Antibody Fv design against a STAS/SEC14 domain-containing protein

The target was a STAS/SEC14 domain-containing protein from Hymenobacteraceae.

Target sequence: MLAQEQSTVLQFGQASLRLVYDAKNGWIYGDWIGVHSLNSIQKGMNTLLEWIQQTGASKYLSDNTNIVGGWNTANEWLADVWTPLAVDAGMRYVAHVLAPGIFGQMSMEALEPQINNMVTLQLFDSIEDAQHWLSEQ

Starting Fv, with heavy (H:) and light (L:) chains each numbered sequentially: VH: DVQLQQSGAELVRPGASVKLSCKASGYTITDSIVHWVKQTPVHGLEWIGAILVRFDHTAYSQKFKGKATKTADKSSSTAYMELRSLTSEDSAVYYCTIIESGSDYMQYWGQGTLVTVSS VL: DIVMTQSPKSMSMSVGERVTLSCKASENVRNLLSWYQQKPEQSPKLLIYGASNRATGVPDRFTGSGSATDFTLTLSSVQAEDLADYYCGQFIRLPVTFGAGTKLELK

Backbone model:
Amino acid sequence: MLAQEQSTVLQFGQASLRLVYDAKNGWIYGDWIGVHSLNSIQKGMNTLLEWIQQTGASKYLSDNTNIVGGWNTANEWLADVWTPLAVDAGMRYVAHVLAPGIFGQMSMEALEPQINNMVTLQLFDSIEDAQHWLSEQ
Amino acid sequence: DVQLQQSGAELVRPGASVKLSCKASGYTITDSIVHWVKQTPVHGLEWIGAILVRFDHTAYSQKFKGKATKTADKSSSTAYMELRSLTSEDSAVYYCTIIESGSDYMQYWGQGTLVTVSS
Amino acid sequence: DIVMTQSPKSMSMSVGERVTLSCKASENVRNLLSWYQQKPEQSPKLLIYGASNRATGVPDRFTGSGSATDFTLTLSSVQAEDLADYYCGQFIRLPVTFGAGTKLELK
Repeated sequence: MLAQEQSTVLQFGQASLRLVYDAKNGWIYGDWIGVHSLNSIQKGMNTLLEWIQQTGASKYLSDNTNIVGGWNTANEWLADVWTPLAVDAGMRYVAHVLAPGIFGQMSMEALEPQINNMVTLQLFDSIEDAQHWLSEQ
Repeated sequence: DVQLQQSGAELVRPGASVKLSCKASGYTITDSIVHWVKQTPVHGLEWIGAILVRFDHTAYSQKFKGKATKTADKSSSTAYMELRSLTSEDSAVYYCTIIESGSDYMQYWGQGTLVTVSS
Repeated sequence: DIVMTQSPKSMSMSVGERVTLSCKASENVRNLLSWYQQKPEQSPKLLIYGASNRATGVPDRFTGSGSATDFTLTLSSVQAEDLADYYCGQFIRLPVTFGAGTKLELK
């Protein structure tokens, strides 16, 4: 039913998430900006889950280029609750553009082994490489 | 009000091991990264490695792989670093320091632990 | 690894003089650069984070500026208690790397 381009911005004080359904490429793009809490991550990821359900997209492009700090407080929930629900909704491939900054990088490195058996996850230093890889899946 | 209290100075022989501690007060380290930094006059400040405490996820500088092992005890808010097979090159002041969840800089530093390796 | 180059290596100053310290990164570190002060027999103390933000309790005579690869720490009027070693460090990616430091001494 959602075959058209769609975009929204979720605002969490100074932090935000921009979600874009890229109908041409057939993926959902998430642009995470600023310092996120467990609460903001849960709200953003649950909106992403709704979009996966509505679009049938199996591909997610996670852009952390503009995130600040880490999100390791969310890793347990992401691995144990969110990722299984997203897989059930049809998600298969995640391209993740790594945050600048140490805390974000270590947060993703800690998360990756917990979800690697459920989705095909690849980490990138650039959005261009991530887009290229994701288009081949 | 956040303090990192490090263990006392160590005088050790070559080939021995030493385990340094870093206890946080006024702060819970579970959702932080604890870093260890070596300081010598010759090399200045050198990053040894880090531990993301909640998941026991570690990273090490290539130079210190095999030399240092980091652990943490969440319940006591204490981080540890073991240095093994000590040589005179390991004589240094060792700092623990913390990067908080919402930041990307070392905000809190311990007072340092002097390790002297002599025969 | 990102190389952090500080200059000068040392500087002798009189109280009240203006001091400018340089830190250059071998790669773009955006604003993920911090400045630390270390007095004799003390641990490093955070002065500036995010290139230009003063840490709590740091006097406003300390000013950080710059972005990407070129950074400066400026002391508008040096006080006796400011005599220390000053280090920059980048936090954009592992391994964390620091400059070799600048020693600020009294003339």

All structures and binding outcomes here were predicted by computation rather than measured.

The first mutant combined H:S101Y and H:D104T in CDR-H3. H:S101 lay against target F103, while H:D104 touched target G101 and hydrogen-bonded to the backbone of G69, I102 and F103 (unprefixed residues are the target's). The pair worsened predicted binding relative to the parent sequence, meaning the best design so far, and was dropped. The mutant could not be placed reliably on the target. Threonine may have been unable to replace aspartate's backbone bonds, though the bulky tyrosine could also have contributed.

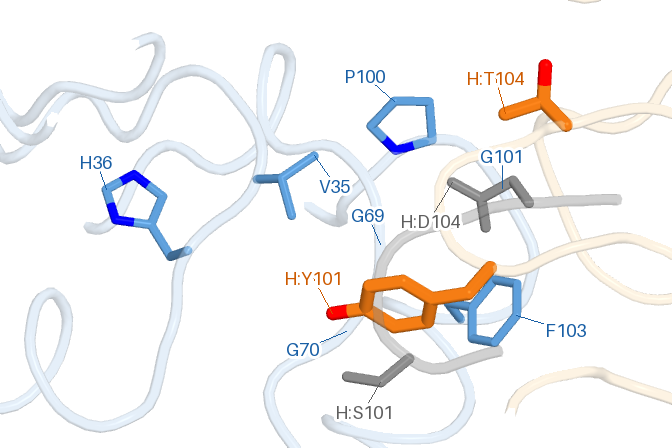
H:S101Y and H:D104T, with old side chains in gray, new ones in orange and target residues, including G69, G101 and F103, in blue. Throughout, dashed lines are the polar contacts of just the one model drawn; some don't hold up in repeat predictions, and the text doesn't count them.

Next, H:G102F was paired with H:D104S. The glycine only grazed V35, V68 and G69, near the aspartate's backbone bonds. It seemed from the prediction that this mutant bound less strongly than the parent sequence, which was kept. Its binding geometry was uncertain. Loss of the carboxylate was again a plausible cause, as was crowding by the new ring.

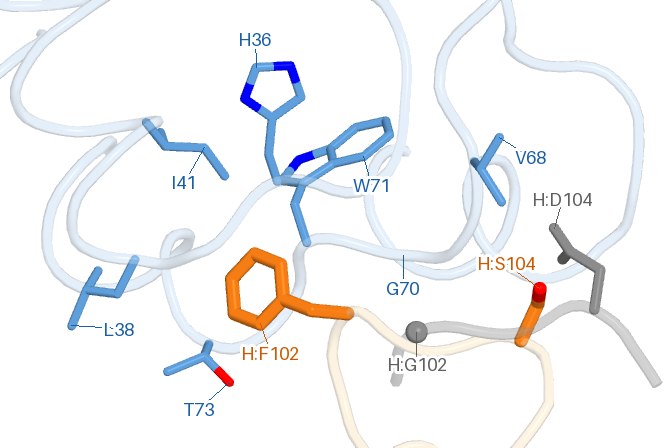
H:G102F and H:D104S with target residues including H36, V68, G70 and W71.

H:A50Q and H:L52V altered CDR-H2, where both original residues rested on the helical M106 and the leucine also reached N72 and F103. Judged against the parent sequence, the modelled hold on the target was far looser, and neither edit was retained. No dependable pose emerged. Glutamine may have been too large and polar for the space beside M106, but its effect could not be separated from valine's.

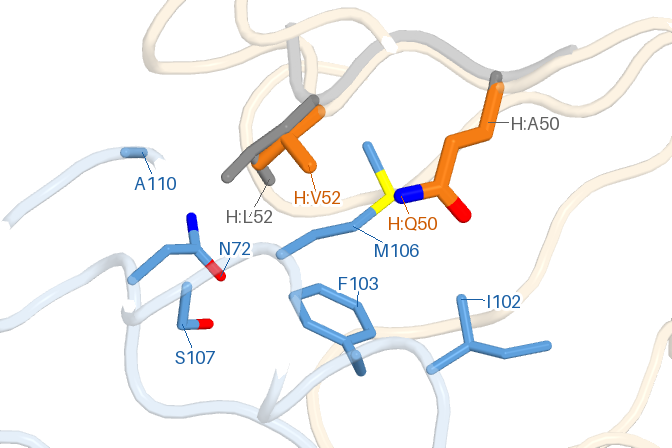
H:A50Q and H:L52V overlaid on the parent's pose, near target N72, F103 and M106.

H:F55H came with H:G102E. The phenylalanine sat against N72, N75 and A110, and the glycine made only glancing contact. Once these edits were made, the predicted interaction was strengthened, and the mutant became the parent sequence. H:H55 kept the contacts with N75 and A110 and hydrogen-bonded to the N72 backbone, while H:E102 found no lasting partner. H:R54 gained contact with T73, and H:D104 lost its bond to G69. A polar ring plausibly suited the asparagine-rich patch, although neither edit could be credited alone.

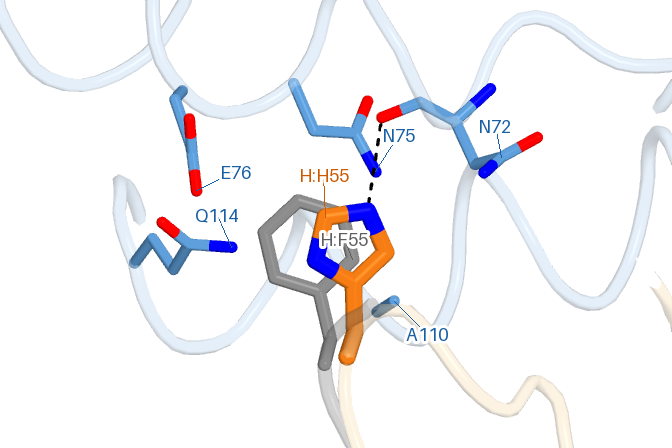
H:F55H with target N72, N75, E76, A110 and Q114.

H:L52I and L:R93K were both conservative edits. The leucine contacted N72, F103 and M106, and the CDR-L3 arginine brushed I102 and Q105. Together they were predicted to weaken binding greatly, so the parent sequence stood. There was no trustworthy pose to explain why. Isoleucine branches closer to the backbone than leucine, and lysine offers fewer hydrogen bonds than arginine, so either might have mattered.

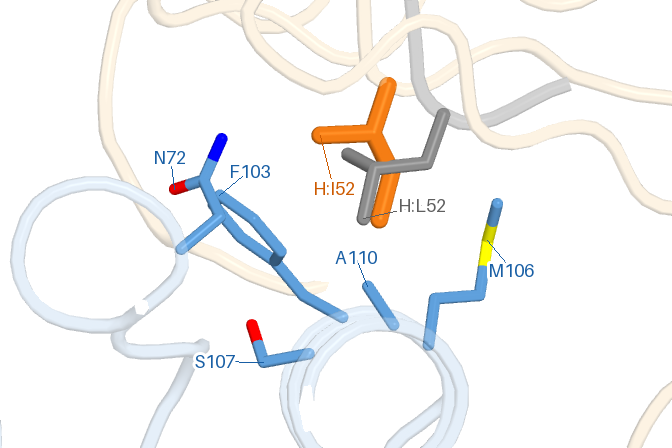
H:L52I with target N72, F103, M106, S107 and A110.

In the light chain, L:R30W was combined with L:F91V. The arginine hydrogen-bonded to the T65 backbone and leaned on P100, while the phenylalanine contacted I102. In silico, affinity declined steeply, and the mutant was discarded. Its placement was unresolved. Tryptophan probably could not reproduce the arginine's long reach to the backbone, and valine may have left a gap beside I102.

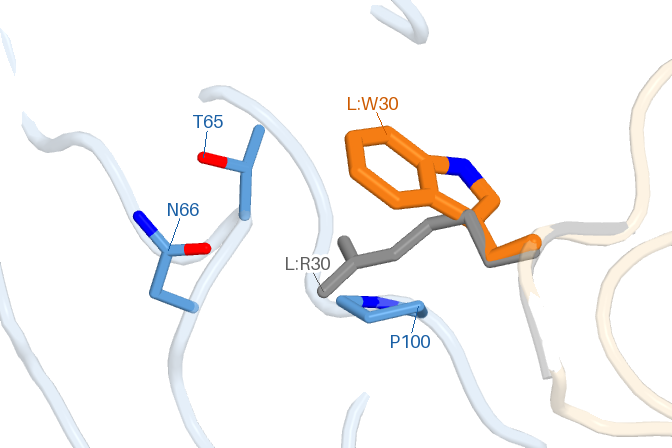
L:R30W overlaid on the parent's pose, beside target T65, N66 and P100.

Another mutant carried H:D31P and L:F91Y, replacing a CDR-H1 aspartate then hydrogen-bonded to N72 and the ring against I102. This pair tended to leave predicted binding alone, and the parent sequence was unchanged. The proline only skimmed N72 and F103, the tyrosine lightly touched G101 and I102, and H:I99 settled against F103. Either the bond to N72 was worth little or other changes offset its loss.

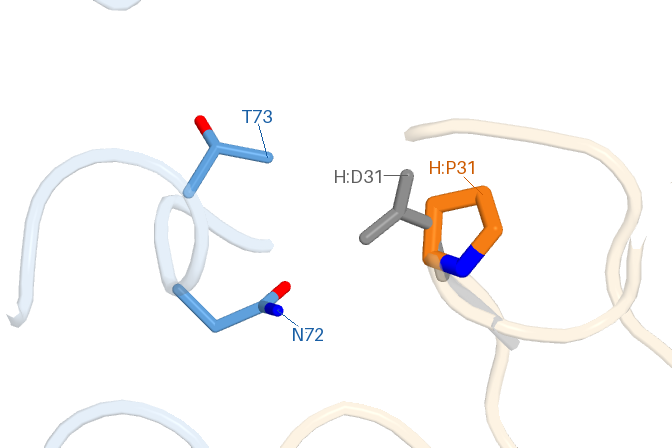
H:D31P with target N72 and T73.

H:D31E lengthened that same aspartate, and the accompanying H:L52A shortened the leucine lying across N72, F103 and M106. The mutant appeared, computationally, to bind much less strongly than the parent sequence and was set aside. It had no well-defined pose. Since H:D31 had been replaceable in the preceding mutant, suspicion fell more on alanine, which would give up leucine's packing without offering a polar interaction in return.

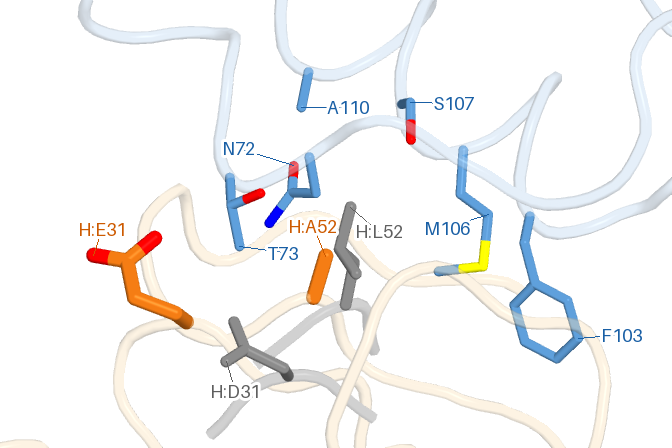
H:D31E and H:L52A near target N72, T73, F103 and M106.

H:E100Y was tested alone, at a CDR-H3 glutamate with only marginal contact to F103. Compared with the parent sequence, its predicted grip was much looser, and it was not kept. The model could not settle on a binding mode, and so slight an original contact did not explain the loss. The glutamate may have helped to shape the loop.

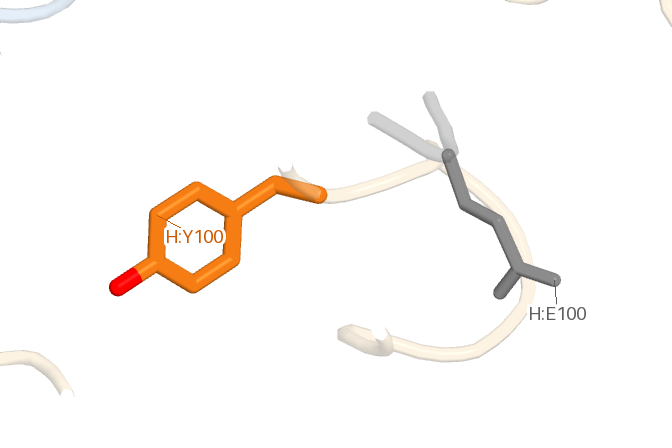
H:E100Y overlaid on the parent's pose, with no target residue close enough to be drawn.

H:I99S was then paired with L:F91Y. In the parent sequence the isoleucine scarcely met F103, and the phenylalanine rested on I102. With both edits made, the computed interaction was stronger, and both were carried forward. H:S99 still only grazed F103, L:Y91 lightly touched G101 and I102, and L:L94 lost contact with M106, so the contacts did not account for the gain. L:F91Y had been part of a neutral pair earlier, which pointed tentatively to the serine or to the combination.

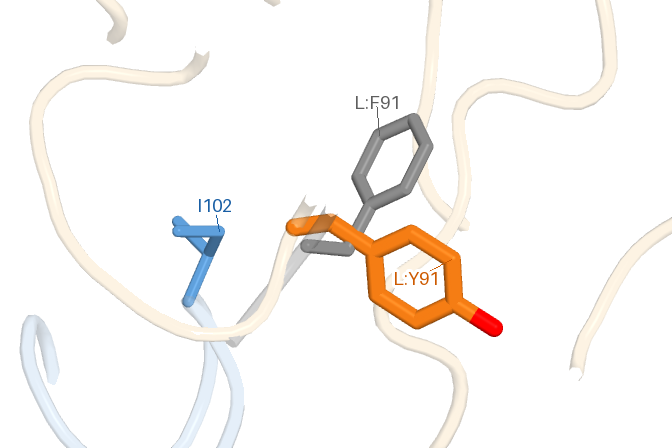
L:F91Y beside target I102.

H:L52D put a charge in place of the leucine against N72, F103 and M106, while L:L32F enlarged a CDR-L1 leucine resting on P100. These edits strengthened predicted binding and entered the parent sequence. L:F32 covered both P100 and G101, whereas H:D52 only brushed N72 and M106. H:D104 gained packing against I102, and L:R93 formed a salt bridge with D125, although the like-charged L:E27 also approached D125. H:H55 lost its N72 backbone bond and A110 contact, and L:I92 lost its bond to Q105. Aromatic stacking on the proline and the new salt bridge may have outweighed these losses. Evidently H:52 did not have to be hydrophobic in this setting.

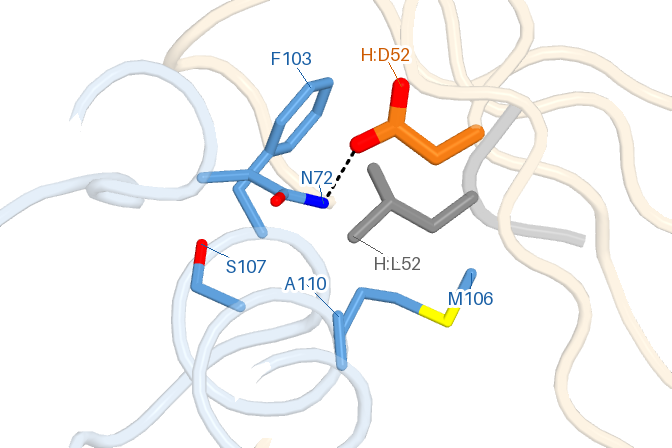
H:L52D with target N72, F103, M106, S107 and A110.

H:E100Y was tried on this background with the reversion L:Y91F. The glutamate still hardly touched F103, and the tyrosine now sat against I102. Computed affinity declined relative to the parent sequence, which was retained. Both new residues made much the same contacts as the old, and L:E27 moved away from D125, so the contacts offered no explanation. Given its earlier result alone, H:E100Y was the likelier cause.

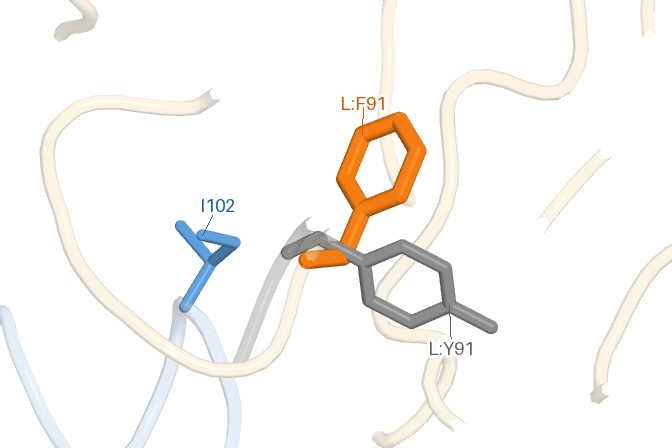
L:Y91F beside target I102.

H:D104T was next made by itself. The aspartate nestled against G101 and I102 and hydrogen-bonded to the backbone of I102 and F103. The edit sharply worsened predicted binding and was rejected. No credible pose remained. The carboxylate probably accepted bonds from exposed backbone NH groups at the start of the target helix, a job that the short, neutral side chains of threonine and serine would do poorly.

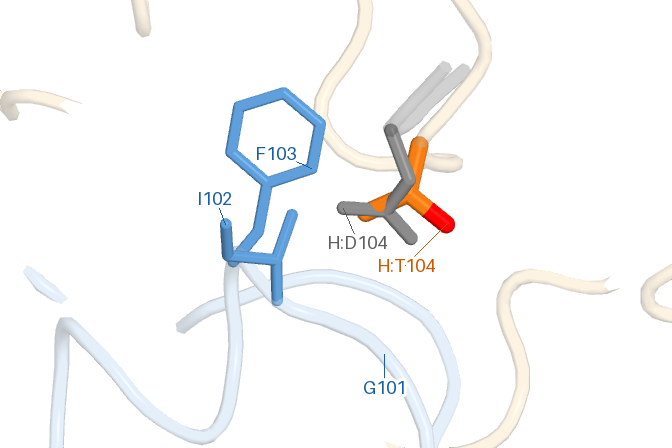
H:D104T with target G101, I102 and F103.

H:H55F restored the original ring where histidine now lay against N72 and T73. This mutant seemed in the model to bind about as strongly as the parent sequence, so histidine stayed. Phenylalanine touched the same residues, suggesting that ring packing mattered more than polarity on this background. It also left open how much of the earlier gain had come from H:G102E.

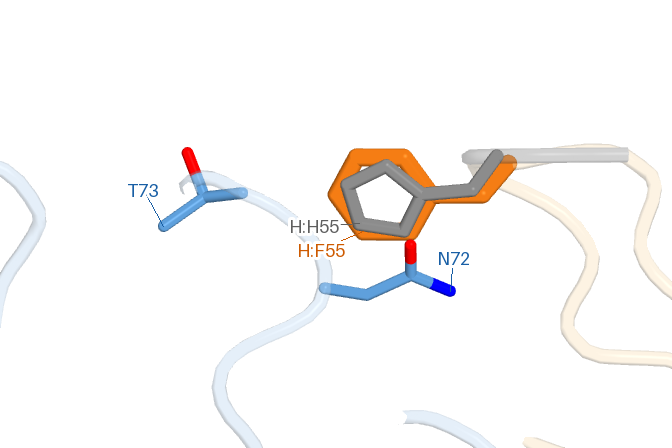
H:H55F with target N72 and T73.

H:H35S shrank a CDR-H1 histidine that pressed against I102. Judged against the parent sequence, the predicted hold was firmer, and the edit was adopted. Serine only grazed I102, while L:R30 lost its packing with P100, L:F32 with G101 and L:Y91 with I102. No new contact explained the gain, though removing a bulky polar ring may have eased crowding around I102.

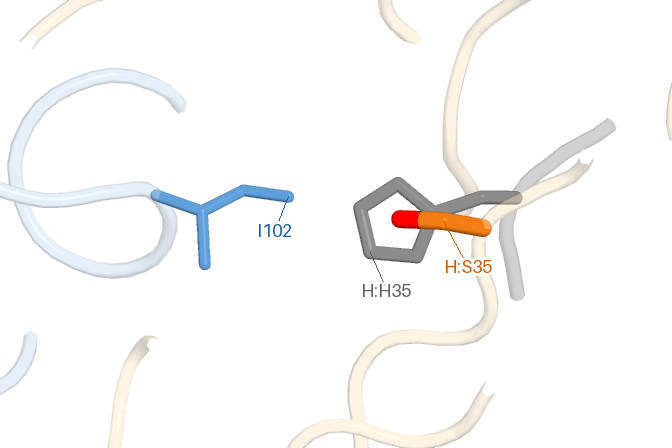
H:H35S beside target I102.

That last mutant was the best overall, with a confidently modelled interface and far better predicted binding than the start. It carried H:H35S, H:L52D, H:F55H, H:I99S, H:G102E, L:L32F and L:F91Y.

Final Fv: VH: DVQLQQSGAELVRPGASVKLSCKASGYTITDSIVSWVKQTPVHGLEWIGAIDVRHDHTAYSQKFKGKATKTADKSSSTAYMELRSLTSEDSAVYYCTISESESDYMQYWGQGTLVTVSS VL: DIVMTQSPKSMSMSVGERVTLSCKASENVRNFLSWYQQKPEQSPKLLIYGASNRATGVPDRFTGSGSATDFTLTLSSVQAEDLADYYCGQYIRLPVTFGAGTKLELK

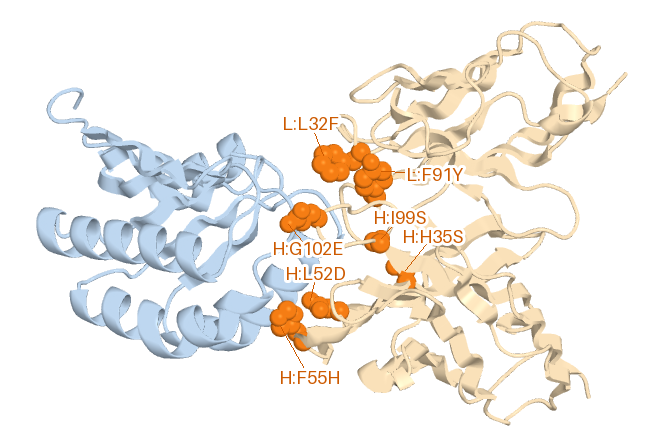
The final complex, with the target in pale blue, the binder in pale orange and side chains that differ from the start as orange spheres.

The predictions favored a binder that gripped the target's P100–G101 loop and the helix following it. The clearest requirement was aspartate at H:104, bonded to the I102 and F103 backbone. H:I33, H:A50, H:A59 and L:L94 supplied small or aliphatic side chains around I102, F103 and M106, while L:F32 and L:I92 covered P100. Polar contacts ringed this core, with H:H57 bonded to E109, H:D52 to N72, L:R30 to the T65 backbone and L:R93 to the A99 backbone and D125. Several of these positions were never varied alone, so their roles rested mainly on the modelled structure.

The predictions also favored serine over histidine at H:35 and accepted either histidine or phenylalanine at H:55. Serine at H:99, glutamate at H:102 and tyrosine at L:91 came from favorable pairs. The clearest edits to avoid were H:D104T and H:E100Y. Valine, isoleucine or alanine at H:52, glutamine at H:50, bulky rings at H:101, H:102 or L:30, valine at L:91 and lysine at L:93 were also suspect, though each was seen only in a paired mutant.